# Shaping a nanobody against ribonuclease VapC

The binder covers a largely helical surface of ribonuclease VapC from Chloroflexota, where aromatic and aliphatic side chains lie alongside charged ones. It is a 115-residue nanobody, numbered sequentially along its chain rather than by an antibody scheme. All structures and binding effects described here are computed, not measured.

Target sequence: MTYLLDTCVISEFTRRQPNERVVRWLSEADEDTLYLSVLSIGEIQHGIERLENSPRKEDLRHWLENDLILRFDKRILPLDVPTLLVWGELIGKLEREGRKLPAFDGLIAATALAHDLAIVTRNTVDFEPAGVRVFNPWEEG

Starting binder: QVQLQESGGGLVQPGGSLRLSCAASGSTARPYKFGWYRQPPGKQREWVATILLFGLSDYADSVKGRFAISRDNAKNTVYLQMNDLKPEDTAVYYCNADLGGDESWGQGTQVTVSS

This is the structural model for those sequences.
């Protein structure tokens, strides 16, 4: 099984005491099966830049640029034309059914669908309209 | 249970450098956290550095800027690059790994900094 990690999974590992179930799941997962979206990189950068200036903020900037991005390298998926065609199809179908999916969630879901990935997230309800496979390591395992 | 084996210690002059390695074996799980600790002669063990699964790291003030912790998750190995070594860095250095509440310790490697 290959997985697209939602931003909340990565953010858990910036906490002093991450959730033990999440830790266990990631410790046992094959890292080569774990993917990120470019959107998650942007969300993490946004979260860091909102912080007041501090040594911790600089540590997080260094970590994002020199550790996280490099570790995932080729496993950070872009928003390319094939993905955006999937996104347009998904959103168009949902809108005809009178259903709405927030823009970022729709793009994450389209990325997962385009690459046949399961989404790993704490917020499984957010992705239900998209019909994508979802896994919550905070509650499973 | 993981088994930890440190290597890379030795005798070095002040201002010199050493790179310590610690390989984890006995499990395919990647430790959530690796750490380096040291025990100077006649003193209690003290924390040196920590690195989390995706690379977020932290350091004791006494080594910040001189030491760099890193990890290779494919090899299940943690490293400590020690630059600009000082006599007060003399200690037995211990590797520590945490797999979600279960800590493992290595047996230590001696680092001696003397003129």
């Amino acid at each position: 099984m290959t997985y697209l990690l939602d931003t909340c999974v990565i953010s858990e590992f910036t906490r002093r005491q991450p959730n033990e179930r999440v830790v266990r799941w990631l410790s046992e997962a094959d890292e080569d099966t774990l993917y990120l979206s470019v959107l998650s990189i942007g969300e993490i950068q946004h979260g860091i830049e909102r912080l007041e200036n501090s040594p911790r903020k600089e540590d997080l900037r260094h970590w994002l640029e020199n550790d996280l991005i490099l570790r995932f390298d080729k496993r950070i998926l872009p928003l390319d034309v094939p993905t955006l065609l999937v996104w347009g199809e998904l959103i168009g179908k949902l809108e005809r059914e009178g259903r709405k999916l927030p823009a970022f969630d729709g793009l994450i879901a389209a990325t997962a669908l385009a690459h046949d990935l399961a989404i790993v997230t704490r917020n499984t309800v957010d992705f239900e309209p998209a019909g994508v496979r979802v896994f919550n390591p905070w509650e499973e395992g | 249970q993981v088994q930890l084996q440190e290597s890379g210690g030795g005798l070095v002059q002040p201002g010199g450098s050493l790179r310590l390695s610690c390989a984890a074996s006995g499990s395919t799980a990647r430790p959530y956290k690796f750490g380096w600790y040291r025990q100077p002669p006649g003193k209690q063990r003290e924390w040196v550095a920590t690195i989390l699964l995706f690379g977020l790291s932290d350091y004791a003030d006494s080594v910040k800027g001189r030491f760099a912790i890193s990890r290779d998750n494919a090899k299940n190995t943690v490293y400590l690059q020690m630059n600009d070594l000082k006599p007060e860095d003399t200690a037995v250095y211990y590797c520590n790994a945490d797999l979600g509440g279960d800590e493992s310790w290595g047996q230590g490697t001696q680092v001696t900094v003397s003129s």

Each trial makes a substitution in the binder and compares the result with the best design so far, called the reference.

## CDR2 beside target L26

Trial 1. Carrying L53->F, the binder is predicted to attach much less firmly. Binder L53 rests against target L26, whereas the phenylalanine variant has no reliable bound arrangement. A rigid ring may fit this spot poorly.

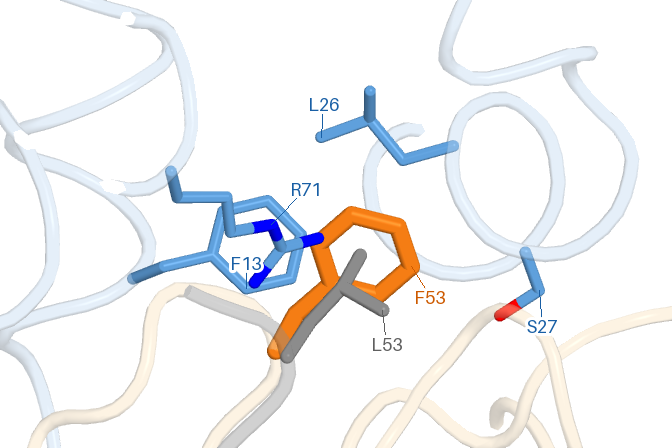
L53->F near target F13, L26, S27 and R71, with the old side chain gray, the new one orange and target residues blue. Here and below, any dashes link polar atoms that lie close in one sampled model; some don't hold up in repeat predictions, and the text doesn't count them.

Trial 2. As for L53->R, the binder ends up binding better in the prediction. Arginine keeps the contact with target L26, adds F13, hydrogen-bonds to the backbone of target L26 and A29, and forms a salt bridge with target E31. Binder N73 also settles against E31, while binder R30 loses its packing there and hydrogen bonds to target S27 and A29.

Arginine probably suits this site because its flexible stem can lie on nonpolar surface while its charged tip reaches polar partners. This variant becomes the reference.

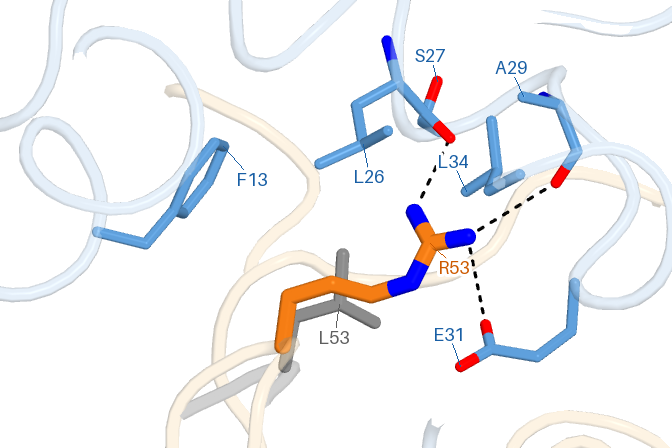
L53->R among target F13, L26, S27, A29, E31 and L34.

## CDR1 over target P18 and V23

Trial 3. If Y32->F goes ahead, the reference is expected to remain by far the better binder. Binder Y32 lies against target F13, P18 and V23, and without its hydroxyl the binder cannot be placed with confidence. The contacts show no hydrogen bond that would explain this.

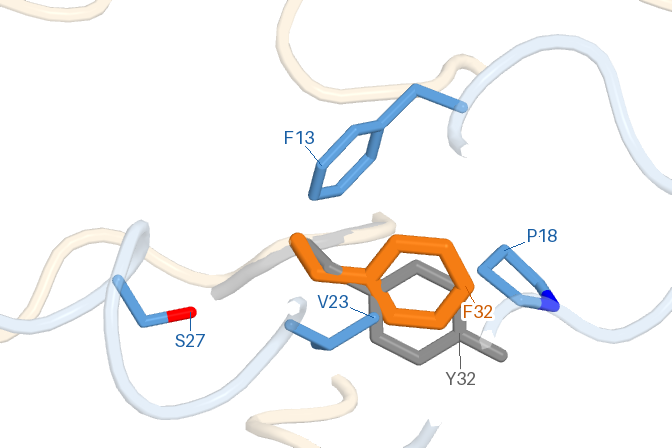
Y32->F beside target F13, P18, V23 and S27.

Trial 4. For the binder carrying Y32->D, the computed association is strongly disfavored relative to the reference. No dependable complex emerges. Aspartate likely covers too little of target F13, P18 and V23, and brings a charge to a nonpolar patch.

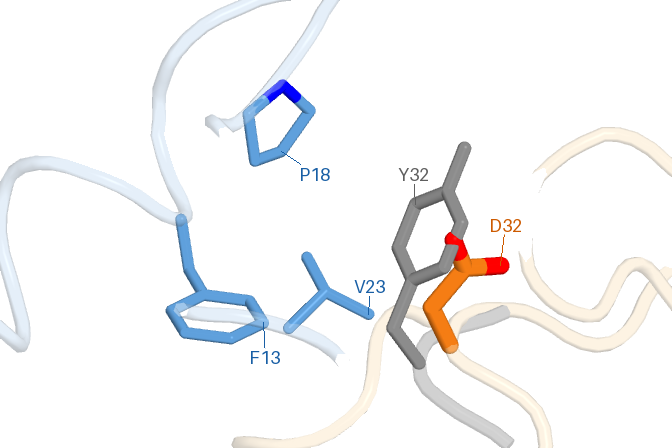
Y32->D beside target F13, P18 and V23.

Trial 5. The predicted outcome of Y32->W is a more stable complex. Tryptophan touches target F13, P18 and V23 just as tyrosine does, so the gain may come from a broader ring covering the same patch more fully. W32 joins R53 in the reference.

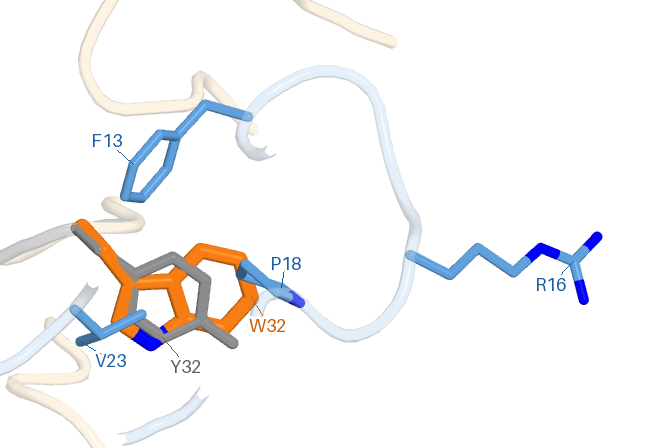
Y32->W beside target F13, R16, P18 and V23.

## CDR2 in the hydrophobic pocket

Trial 6. Modeling suggests that, upon F54->Y, the binder loses much of its affinity. Binder F54 sits among target I10, F13, L26, L68 and F72, with its backbone hydrogen-bonded to target W63. The tyrosine variant finds no convincing placement, plausibly because burying a hydroxyl among these greasy side chains is costly.

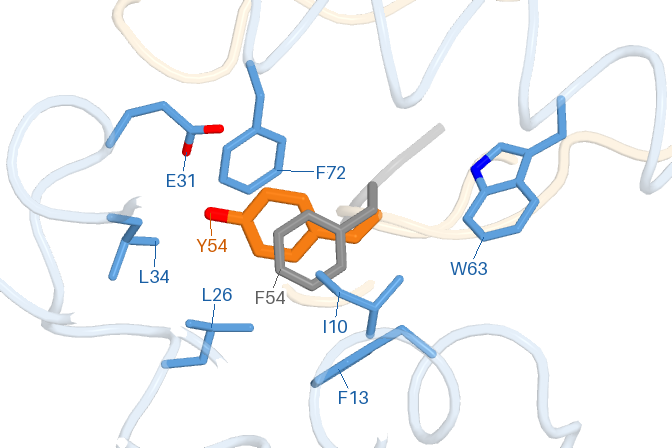
F54->Y laid onto the reference pose, with target I10, F13, L26, W63 and F72.

## CDR3 against target V23

Trial 7. Carrying G100->P, the binder is expected to attach more firmly. Glycine only grazes target V23, while proline presses against V23 and R24. Binder K64 also gains a salt bridge with target D59, although binder W32 loses contact with target F13, and binder F54 with target L68.

Proline adds nonpolar surface and restricts the backbone, and either effect could help. P100 is carried forward.

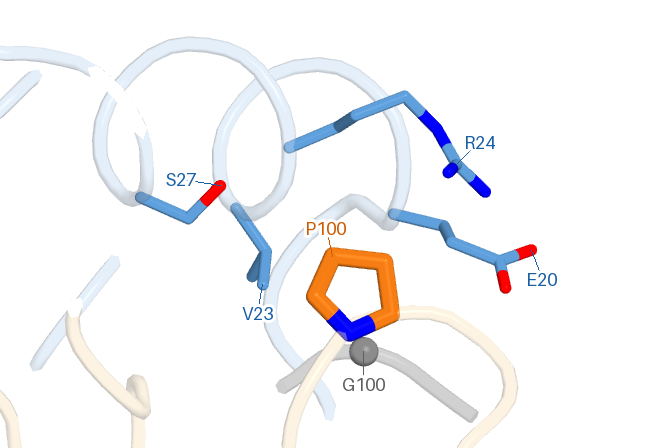
G100->P next to target E20, V23, R24 and S27.

## Nonpolar side chains across the loops

Trial 8. As for I51->D, the binder ends up binding far worse in the model. Binder I51 makes only glancing contact with target R71, and the variant has no trustworthy pose despite offering an opposite charge. Isoleucine may matter mainly as support for the binder's own loop.

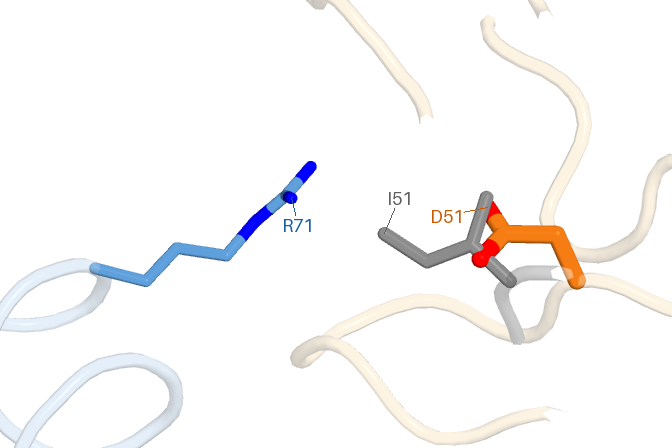
I51->D near target R71.

Trial 9. If W32->I goes ahead, the reference is predicted to be much the better binder. Binder W32 now rests on target P18 and V23, and isoleucine leaves the binding mode unresolved. Hydrophobicity alone seems insufficient, perhaps because a short, branched chain cannot replace a broad ring.

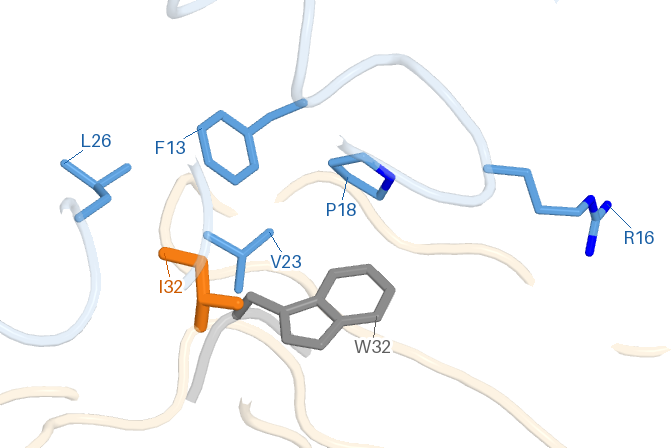
W32->I with target F13, R16, P18, V23 and L26.

Trial 10. For the binder carrying P100->W, the modeled association is heavily disfavored. Proline's fit against target V23 and R24 gives way to an uncertain placement. Tryptophan may be too bulky here, and it also removes proline's restraint on the loop.

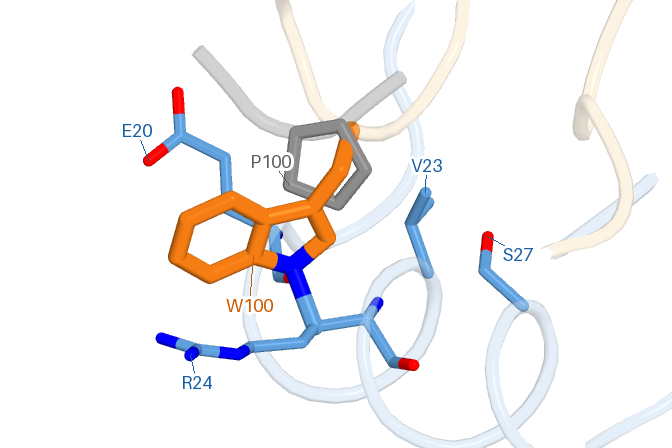
P100->W next to target E20, V23, R24 and S27.

## Along the CDR2 turn

Trial 11. The computed outcome of G55->D is a far less stable complex. Binder G55 lightly brushes target W63, D67 and R71, and the aspartate variant yields no credible pose. Repulsion from target D67 is possible, but there may simply be no room for a side chain.

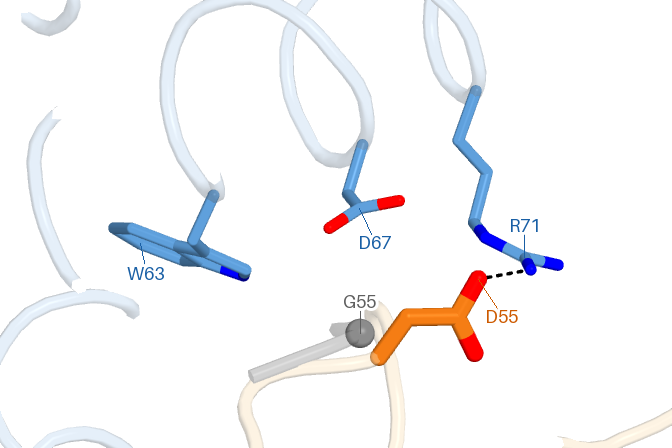
G55->D facing target W63, D67 and R71.

Trial 12. Modeling suggests that, upon G55->A, affinity falls sharply. Even a methyl group near target W63, D67 and R71 leaves the complex ill-defined, so charge cannot be the whole explanation. The turn may need glycine's small size, or backbone angles that other residues adopt poorly.

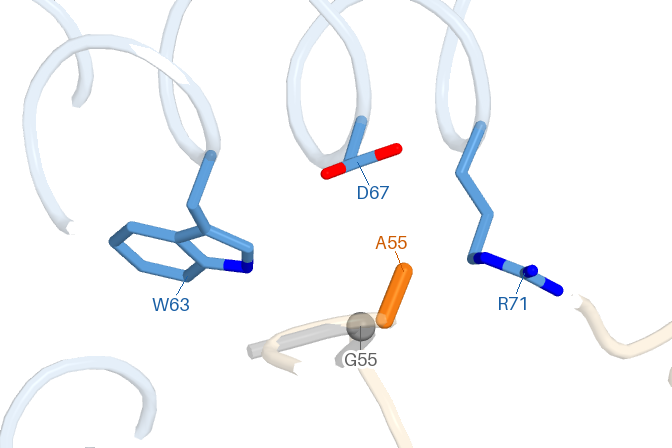
G55->A facing target W63, D67 and R71.

Trial 13. Carrying S57->A, the binder is predicted to hold the target more firmly. Neither serine nor alanine makes lasting contact with the target, and binder R53 loses its packing against target L26 and its hydrogen bond to the backbone of target A29. The contacts do not explain the gain, which may be an indirect effect on the loop. A57 enters the reference.

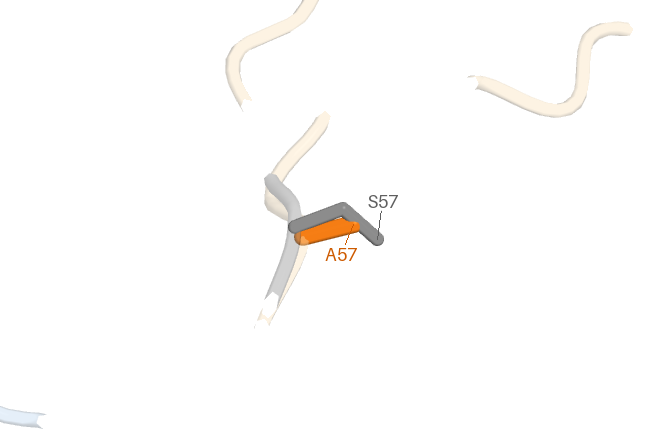
S57->A, with no target residue close enough to be drawn.

Trial 14. As for F54->L, the binder ends up with far weaker predicted binding. Leucine keeps the contacts with target I10, F13, L26 and F72 and the backbone hydrogen bond to target W63, but misses target L5, which F54 reaches in the current reference. Binder R53 regains its packing on target L26 and its bond to target A29. That apparently cannot make up for a less completely filled pocket.

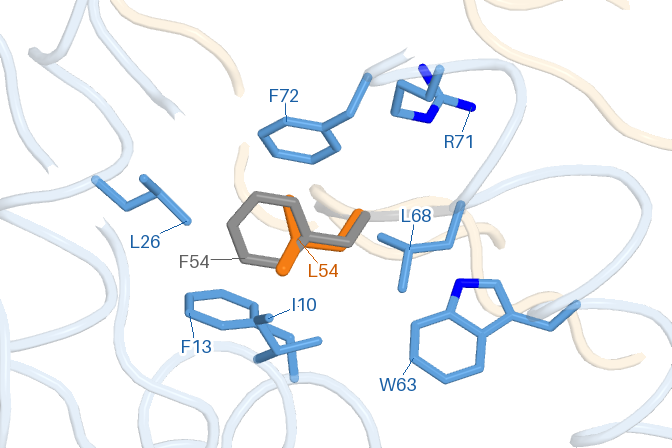
F54->L among target I10, F13, L26, W63, L68 and F72.

Trial 15. If G55->D goes ahead, now alongside binder A57, the reference is expected to stay well ahead. Glycine's light contact with target W63, D67 and R71 again gives way to an unresolved complex, so the nearby alanine does not seem to make the turn more tolerant.

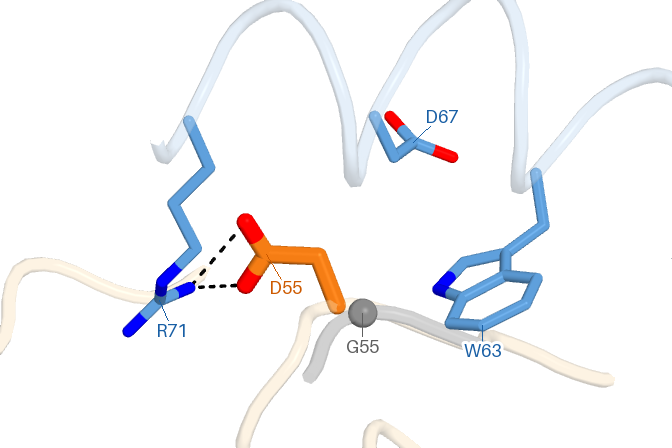
G55->D near target W63, D67 and R71.

## CDR1 and CDR2 around the pocket

Trial 16. For the binder carrying W32->D, association is predicted to be strongly disfavored. The ring covering target P18 and V23 is gone, and no reliable pose remains. As in trial 4, a small charged group appears ill-suited to this patch.

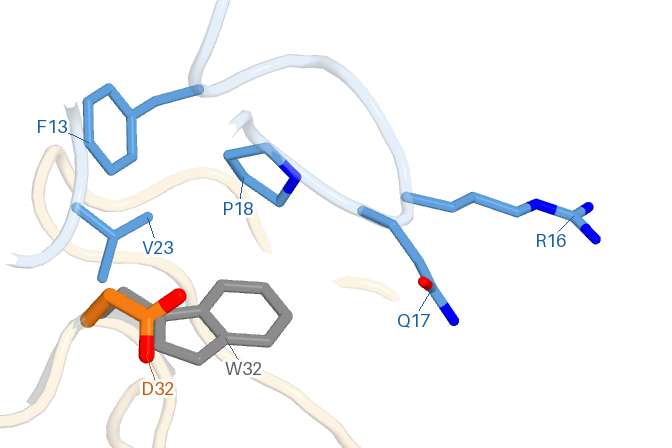
W32->D beside target F13, R16, Q17, P18 and V23.

Trial 17. The modeled outcome of G55->R is a greatly destabilized complex. Where glycine skims target W63, D67 and R71, arginine gives no settled arrangement. Negative, neutral and positive replacements all fare badly, which points to space or backbone geometry as the constraint.

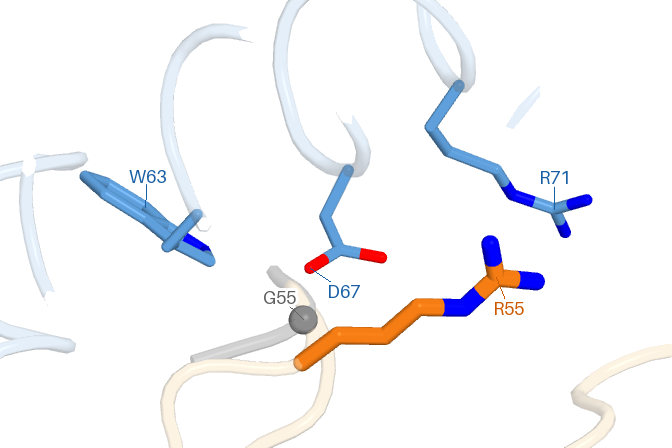
G55->R facing target W63, D67 and R71.

Trial 18. Modeling suggests that, upon L52->Y, the binder loses a great deal of affinity. Leucine grazes target F13, T14 and R15, and tyrosine only F13 and R15. Binder A29 gains contact with target S27, and binder R53 with target L26. These modest shifts do not account for so large a loss.

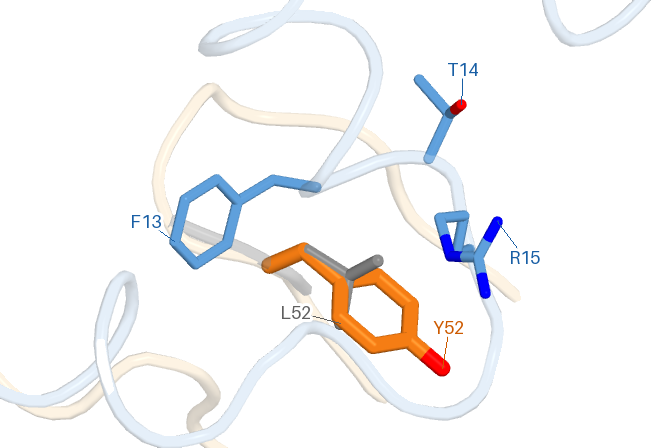
L52->Y near target F13, T14 and R15.

## The whole interface

The best design carries Y32->W/L53->R/S57->A/G100->P. It is predicted to bind far better than the starting binder, and its interface is modeled with confidence.

Final binder: QVQLQESGGGLVQPGGSLRLSCAASGSTARPWKFGWYRQPPGKQREWVATILRFGLADYADSVKGRFAISRDNAKNTVYLQMNDLKPEDTAVYYCNADLPGDESWGQGTQVTVSS

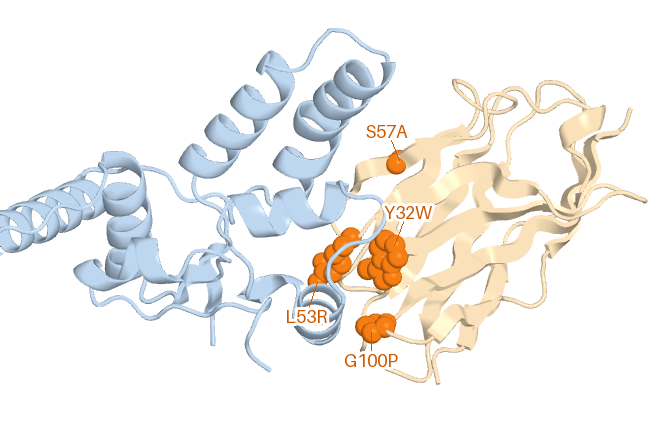
The final complex, with the target pale blue, the binder pale orange and side chains that differ from the start as orange spheres.

The predictions favor a hydrophobic center, with binder F54 filling the pocket of target L5, I10, F13, L26 and F72. Beside it, binder L56, which no trial varies, lies against target T14, L60 and W63. Binder position 32 does best with tryptophan over target P18 and V23. Since tyrosine is workable there and phenylalanine is not, the preference may be for a large ring bearing a polar group.

Around this center, the predictions favor arginine at binder position 53, which touches target F13, hydrogen-bonds to the backbone of target L26 and pairs with target E31. They also favor proline at 100 against target V23 and R24, and alanine over serine at 57 for reasons the contacts leave open. Binder R30 and K64 add salt bridges to target D30 and D59, respectively, though neither is tested by substitution.

In the binder, the predictions argue against a hydroxyl or a smaller side chain at 54, against phenylalanine, isoleucine or aspartate at 32, and against aspartate at 51. They also disfavor the aromatic rings tried at 52, 53 and 100, and favor leaving position 55 as glycine.